# Designing a nanobody against 8-oxo-dGTP diphosphatase

How does a binder cover a surface where oily and charged side chains lie side by side? On the 8-oxo-dGTP diphosphatase from Syntrophobacteraceae, the site mixes aromatic rings and leucine with arginines, lysines and acids, spread over strands and nearby helices. Burying nonpolar groups is generally favorable, but stripping water from a charge has a cost.

The structures and binding changes here come from a model's assessment of each predicted interface, not from measurements.

Target sequence: MEDRDRAKQVTAAILLRGREVFIAQRPPGDRLAFRWEFPGGTVEEGETPEACLKREMEEEFGIQVQVLSFFARSLYRYDHGLIDLQAYRVRWTGGRLQPRVHAAVAWVPISRLDRYDLAPADRPFVQKLRCELDTKRK

Starting nanobody: QVQLVESGGGLVQAGGSLRLSCAASRSDVRLLLMGWYRQAPGKQRELVADITISGRTHYADSVKGRFTIARDNAKNTAYLQMNSLKPEDTAVYYCNAQLDPEGGEQLWGQGTQVTVSS

Backbone model:
């Protein structure tokens, strides 16, 4: 039973621009094709989640980011296994946005994230982002 | 329907300790992740600590070394031992969990007030 509960460590970037958040659409032919996600990737052996996220953002989009703080995590059991999706707040510090693997990218108002077909593991981050916005508006 | 039943809050003097508990209303479900968030008036709700079904933990920097999270999977219960409490820890503490059925439903408790007097 321990293999059932072993989770792959995956990172996600919470990249904000005002009241908008950056999301990307998974490519055709991929598992969960065309689902939207907070982009990141699988943590490699010997790599911290923060280092992984910096690497993935450069590889996938050609941008450099600074990892600011842990935001939240979400565990989800897909048909292909359990993932531990660890989201970090990031700041764009350099590079030019050049999506290299995703089908699309978008800057989406947090209030409208429910209109996007997010991957199941990413969905819990919507409510948590909305909670942060509501507090700041006061 | 699965509900989270919270207990253990209250008023304590600075330097004191409290232990929060959060139990699922059913034992026949699996909770992939259990943890606590807290929210003080006028502030963002923030993660305090969480623990996966396999026992992996995460703690906010502000509570590391003072708080310990644990879980009993047979009882679907999580515990947050809060030591060396500070007035800054004053908040409503919300239990949070993710279910292991299809859909990954999130559950929230109703919140437990913790007040730390100076």
């Amino acid at each position: 039973m321990e293999d059932r509960d072993r989770a792959k460590q995956v990172t996600a970037a919470i990249l904000l621009r005002g009241r908008e958040v950056f999301i990307a659409q998974r490519p055709p032919g991929d598992r969960l094709a065309f689902r939207w996600e907070f982009p990141g990737g699988t943590v490699e052996e010997g790599e911290t989640p923060e280092a992984c996220l910096k690497r993935e953002m450069e590889e996938e989009f050609g941008i450099q980011v600074q990892v600011l703080s842990f935001f939240a995590r979400s565990l989800y059991r897909y048909d292909h296994g359990l993932i531990d999706l660890q989201a970090y707040r990031v700041r764009w510090t350099g590079g030019r946005l050049q999506p290299r693997v995703h089908a699309a990218v978008a800057w989406v108002p947090i209030s409208r994230l429910d209109r996007y077909d997010l991957a199941p593991a990413d969905r819990p981050f919507v409510q948590k982002l909305r909670c942060e916005l509501d507090t700041k508006r006061k | 329907q699965v509900q989270l039943v919270e207990s253990g809050g209250g008023l304590v003097q600075a330097g004191g300790s409290l232990r929060l508990s959060c139990a699922a209303s059913r034992s026949d479900v699996r909770l992939l992740l259990m943890g606590w968030y807290r929210q003080a008036p006028g502030k963002q709700r923030e993660l305090v600590a969480d623990i996966t079904i396999s026992g992996r933990t995460h703690y906010a920097d502000s509570v590391k070394g003072r708080f310990t999270i644990a879980r009993d999977n047979a009882k679907n219960t999580a515990y947050l031992q809060m030591n060396s409490l500070k007035p800054e820890d004053t908040a409503v503490y919300y239990c949070n969990a993710q279910l292991d059925p299809e859909g990954g439903e999130q559950l929230w408790g109703q919140g437990t007030q913790v007040t730390v007097s100076s």

Numbering is sequential along each chain and follows no antibody scheme. Each mutant is made from, and compared with, the best design so far: the incumbent.

## The charged patch around target Arg77

D100E, in the binder's CDR3 loop, raises predicted affinity and becomes the incumbent. Both Asp100 and Glu100 lie against target Arg77 and form a salt bridge with it. The contacts do not explain the gain, though the longer side chain may allow better geometry.

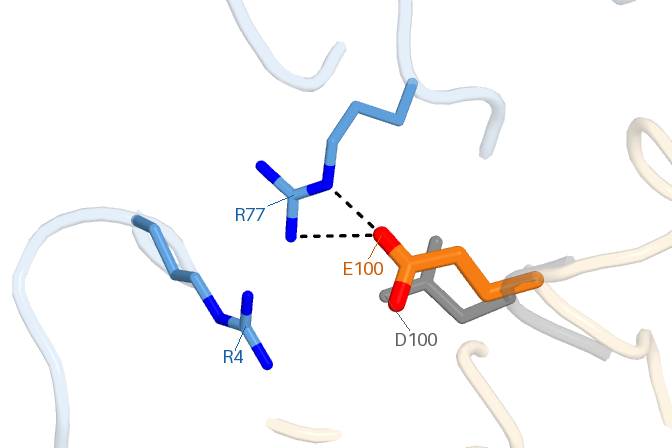
D100E, with the old side chain gray, the new one orange, and target Arg4 and Arg77 blue. Throughout, dashed lines are the polar contacts of just the one model drawn; the description keeps to bonds found in a majority of the models.

With R30Y, in CDR1, the modelled interaction gets much weaker. Binder Arg30 rests on target Arg4, close to that residue's positive charge and to Arg77, but also forms a salt bridge with target Asp5. The mutant cannot be placed reliably, so blaming the loss of that bridge is an inference.

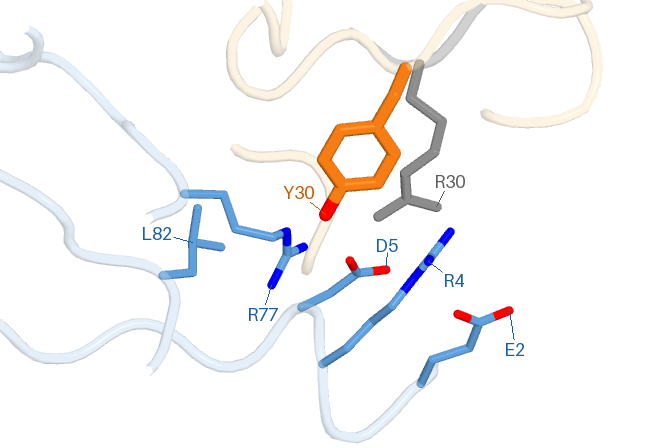
R30Y laid onto the incumbent's pose, near target Arg4, Asp5 and Arg77.

E100R is expected to reduce affinity sharply. It puts a positive charge where binder Glu100 pairs with target Arg77, presumably turning attraction into repulsion, and no dependable complex emerges.

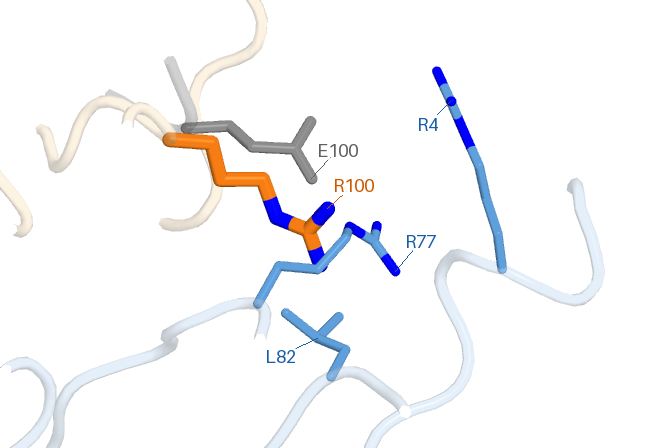
E100R superimposed on the incumbent's pose, with target Arg4, Arg77 and Leu82.

## The strand bearing target Arg73 and Tyr76

The CDR1 substitution L33F strengthens the modelled interaction and is carried forward. Leucine and phenylalanine both press against target Arg73, but a flat ring may suit arginine better, as in cation–π interactions. Nearby, binder Thr52 loses touch with target Leu75, and binder Arg56 gains a hydrogen bond to the backbone of target Ala7.

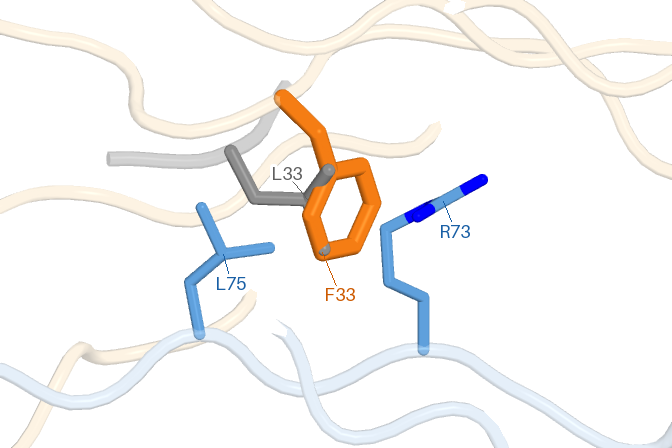
L33F beside target Arg73 and Leu75.

Together, R56N, G103P and G104Y are expected to enhance affinity, and all three enter the incumbent. In CDR2, Arg56 contacts target Ala7 and Gln9 and pairs with Asp84, but sits near the like charge of Arg73; Asn56 only grazes the target. In CDR3, Pro103 makes no lasting contact, while Tyr104, unlike the glycine it replaces, packs against target Tyr76 and hydrogen-bonds to the Arg77 backbone. Binder Glu102 also gains a hydrogen bond to Tyr76, as binder Tyr37 and Asn96 do to target Lys128. This mutant alone cannot apportion the credit.

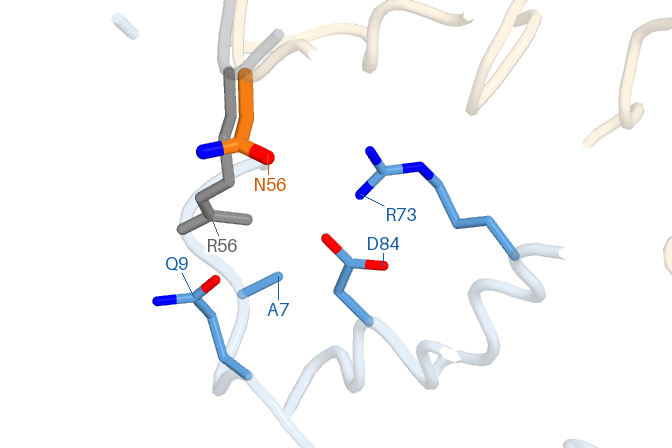
R56N with target Ala7, Gln9, Arg73 and Asp84.

F33E makes predicted affinity far lower. An acid could in principle pair with target Arg73, where binder Phe33 packs, yet the mutant has no trustworthy pose. Since leucine and phenylalanine are both accommodated, this position probably needs nonpolar surface.

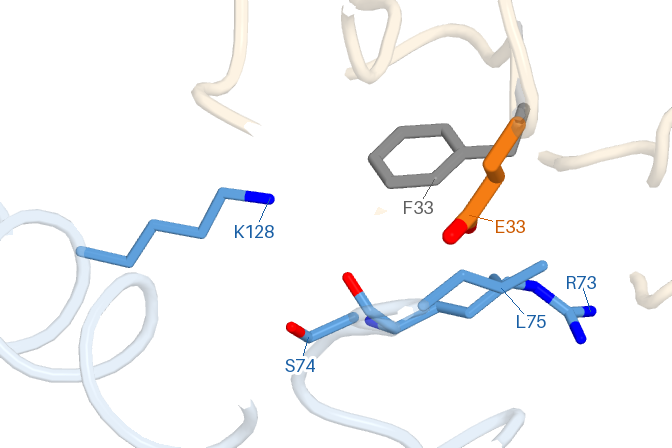
F33E placed on the incumbent's pose, among target Arg73, Ser74, Leu75 and Lys128.

## The flanking helices

Q106E, in CDR3, leaves predicted affinity about the same, so the incumbent stays. Binder Gln106 touches target Pro124 and hydrogen-bonds to Lys128, whereas Glu106 makes a salt bridge with that lysine. Binder Tyr37 and Asn96 lose their own bonds to Lys128, which may cancel any benefit.

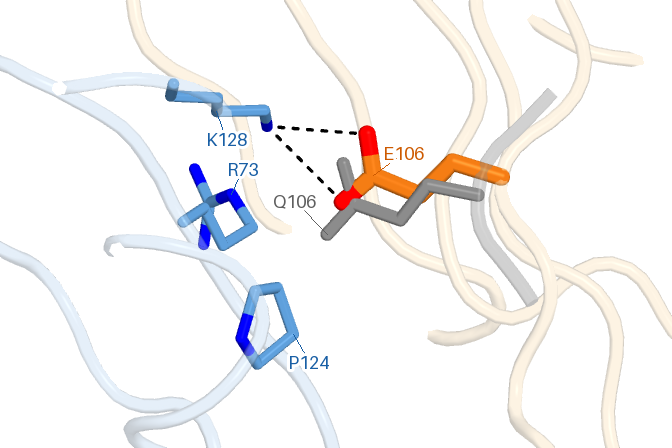
Q106E with target Arg73, Pro124 and Lys128.

In CDR2, I53F is expected to hurt badly. Either side chain lies against target Asp5, but the binder shifts, losing the contacts of its Arg30 with target Arg4 and its Asn96 with target Lys128. The ring may be too bulky for the original arrangement.

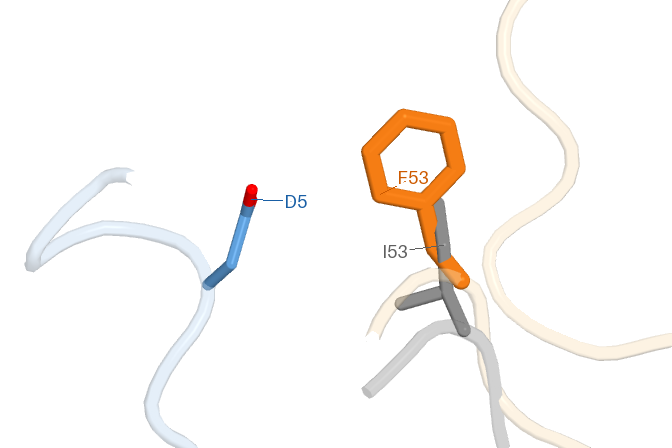
I53F next to target Asp5.

R30E greatly weakens the modelled interaction, leaving the pose uncertain. Glutamate might complement target Arg4 and Arg77, but it cannot replace the salt bridge from binder Arg30 to target Asp5. Taken with the tyrosine mutant, this suggests that the bridge outweighs the nearby repulsion.

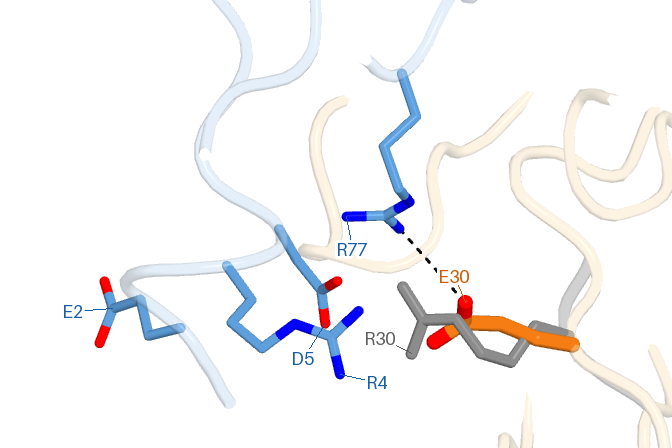
R30E among target Glu2, Arg4, Asp5 and Arg77.

## The binder's loops along the strand

T57W, in CDR2, lowers predicted affinity steeply. Binder Thr57 only brushes target Arg73, and Trp57 finds no stable partner. Binder Arg30, Tyr37 and Gln44 lose contacts with target Arg4, Lys128 and Glu132, respectively, so the large ring may disturb the fit indirectly.

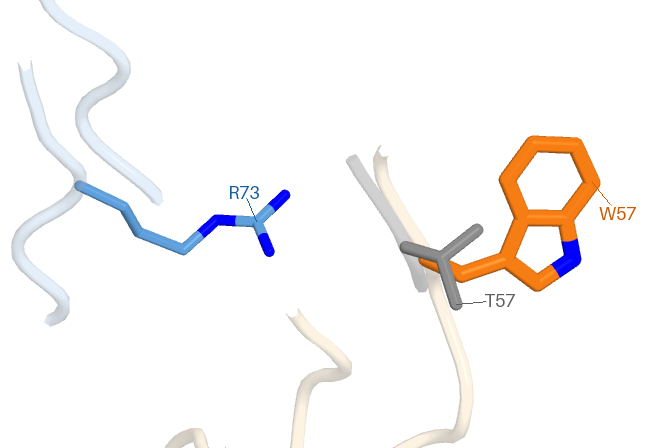
T57W near target Arg73.

Y104R is expected to reduce affinity greatly. Binder Tyr104 lies against target Tyr76 and bonds to the Arg77 backbone, whereas Arg104 merely skims target Pro124. Binder Pro103 now meets Tyr76, but apparently cannot make up for the missing tyrosine.

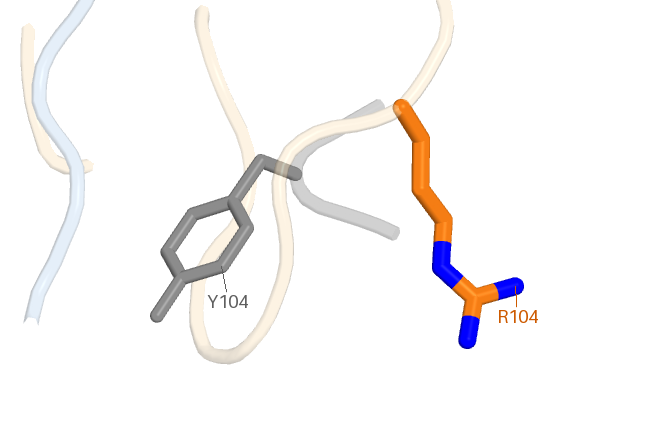
Y104R, with the old binder laid onto the new pose and no target residue near enough to draw.

For E100W, the modelled interaction is much weaker. Tryptophan cannot reproduce the salt bridge from binder Glu100 to target Arg77, and no convincing pose results. Of the residues tried here, only the two acids appear to suit that arginine.

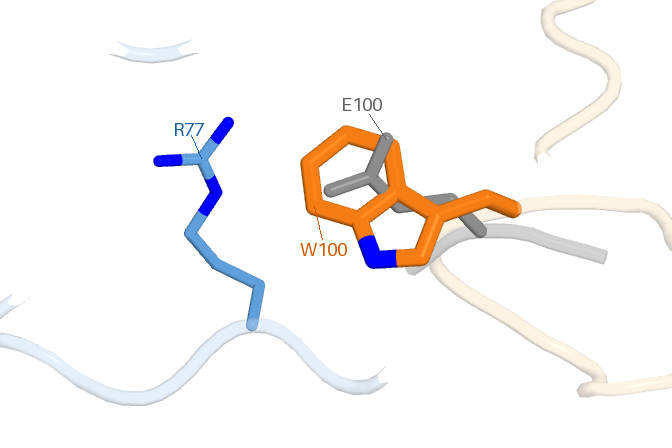
E100W beside target Arg77.

T57S makes little difference to predicted affinity and is not kept. Serine, like threonine, has only glancing contact with target Arg73. Set beside the tryptophan result, this suggests that the position tolerates small side chains and that threonine's methyl group matters little.

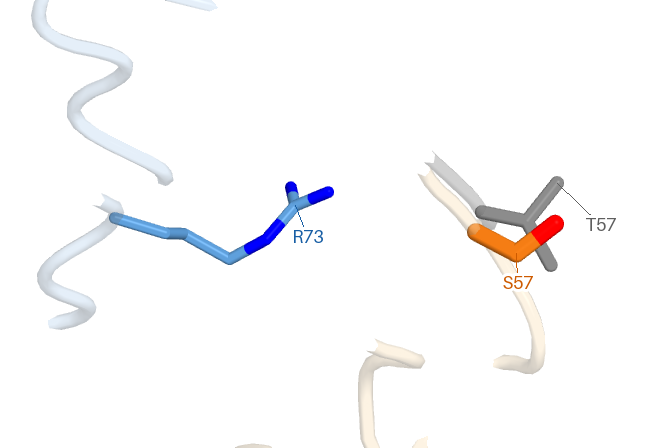
T57S with target Arg73.

The CDR2 combination D50Y, I53L and S54P is expected to hurt severely. In the incumbent, Asp50 forms a salt bridge with target Arg73, Ile53 touches target Asp5, and Ser54 meets target Met1 and Asp5. The mutant's placement is unreliable. The lost charge, altered branching or proline's backbone constraint could each contribute, and their effects cannot be separated.

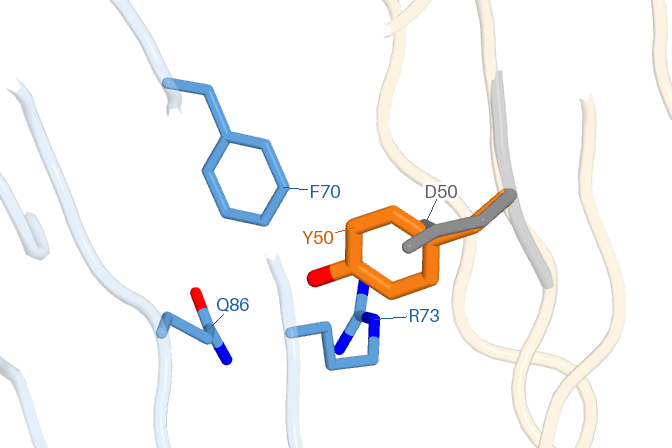
D50Y overlaid on the incumbent's pose, with target Phe70, Arg73 and Gln86.

After the CDR3 substitution Q98H, predicted affinity is far lower. Binder Gln98 rests against target Leu75 and hydrogen-bonds to its backbone. Histidine is also polar, but its rigid ring may not reach the same partner; without a dependable pose, this remains a guess.

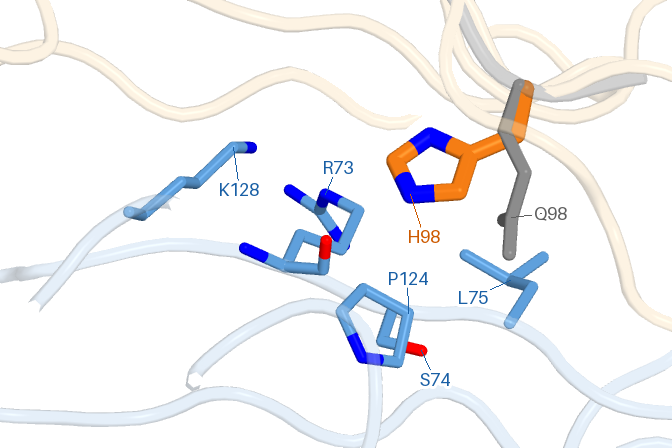
Q98H set on the incumbent's pose, near target Ser74, Leu75 and Lys128.

Y104G, a return to the starting residue, makes the modelled interaction much weaker. Glycine gives up the contacts with target Tyr76 and the Arg77 backbone, scarcely reaching target Pro124, and binder Glu102 loses its hold on Tyr76 too. This isolates one part of the earlier triple substitution: Tyr104 matters in the incumbent, perhaps also by organizing the loop.

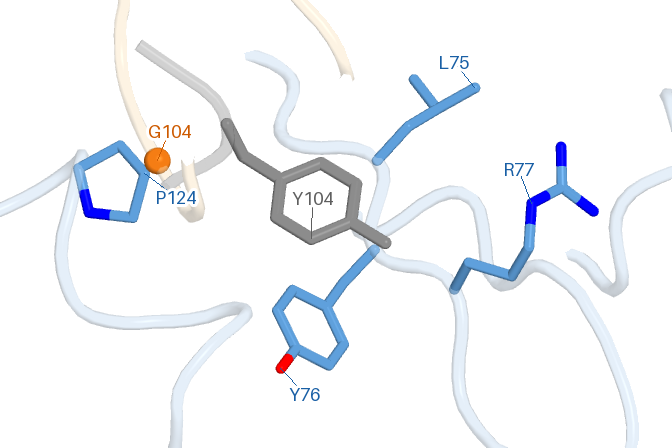
Y104G with target Leu75, Tyr76, Arg77 and Pro124.

In CDR1, L32I is expected to cut affinity sharply. Both isomers contact target Leu75, so the local contacts offer no explanation. Elsewhere, binder Arg30, Tyr37 and Gln44 lose contacts with target Arg4, Lys128 and Glu132, hinting that branching nearer the backbone changes how the binder sits.

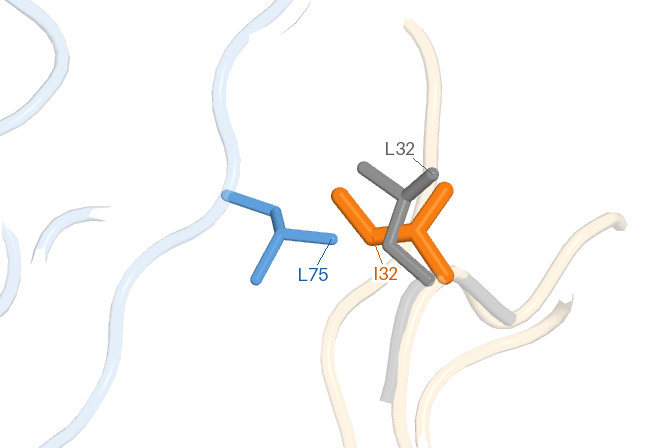
L32I against target Leu75.

With F33L, L99E and Y104G combined, predicted affinity is lower. Binder Leu33 still meets target Arg73, neither side chain at CDR3 position 99 has a lasting partner, and Gly104 again lacks tyrosine's contacts with target Tyr76 and Arg77. The drop is smaller than for Y104G alone, which the contacts do not clearly explain.

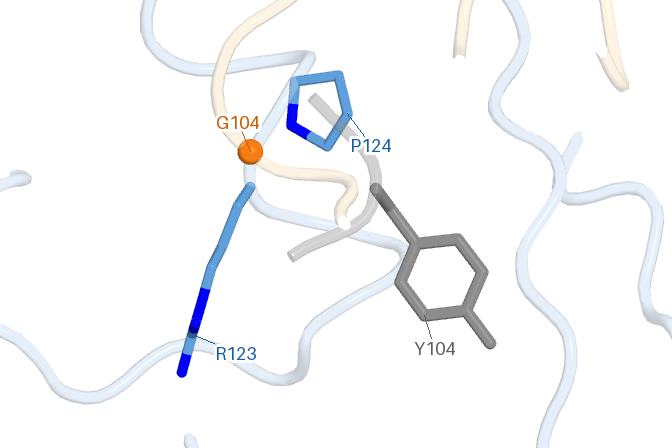
Y104G in the triple mutant, with the old binder laid onto the new pose, near target Arg123 and Pro124.

## The whole interface

The best design carries L33F, R56N, D100E, G103P and G104Y. Its predicted affinity is far higher than the starting nanobody's, and its interface is modelled with confidence.

Final nanobody: QVQLVESGGGLVQAGGSLRLSCAASRSDVRLLFMGWYRQAPGKQRELVADITISGNTHYADSVKGRFTIARDNAKNTAYLQMNSLKPEDTAVYYCNAQLEPEPYEQLWGQGTQVTVSS

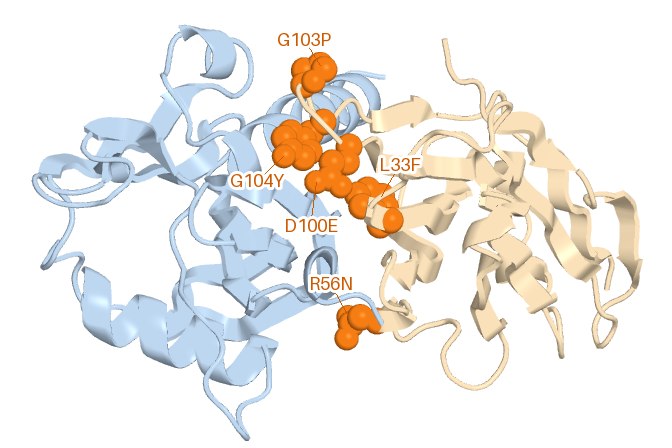
The final complex, with the target pale blue, the binder pale orange, and side chains that differ from the start as orange spheres.

Along the target's strand, the predictions favor aromatic rings at binder positions 33 and 104: phenylalanine against target Arg73, and tyrosine against target Tyr76 with a bond to the Arg77 backbone. They also favor keeping binder Leu32 and Gln98 on target Leu75.

Among the charges, they favor an acid at binder position 100, preferably glutamate, for target Arg77, and arginine at position 30 for target Asp5. Binder Asp50 pairs with target Arg73, though it is never tested alone, and binder Tyr37, Asn96 and Gln106 share target Lys128, where a salt bridge brings no predicted gain.

The predictions argue against bulky rings at binder positions 53 and 57, an acid at 33, arginine or glycine at 104, and removing or reversing the charges at 30 and 100. Even a swap as conservative as isoleucine at 32 is expected to be costly.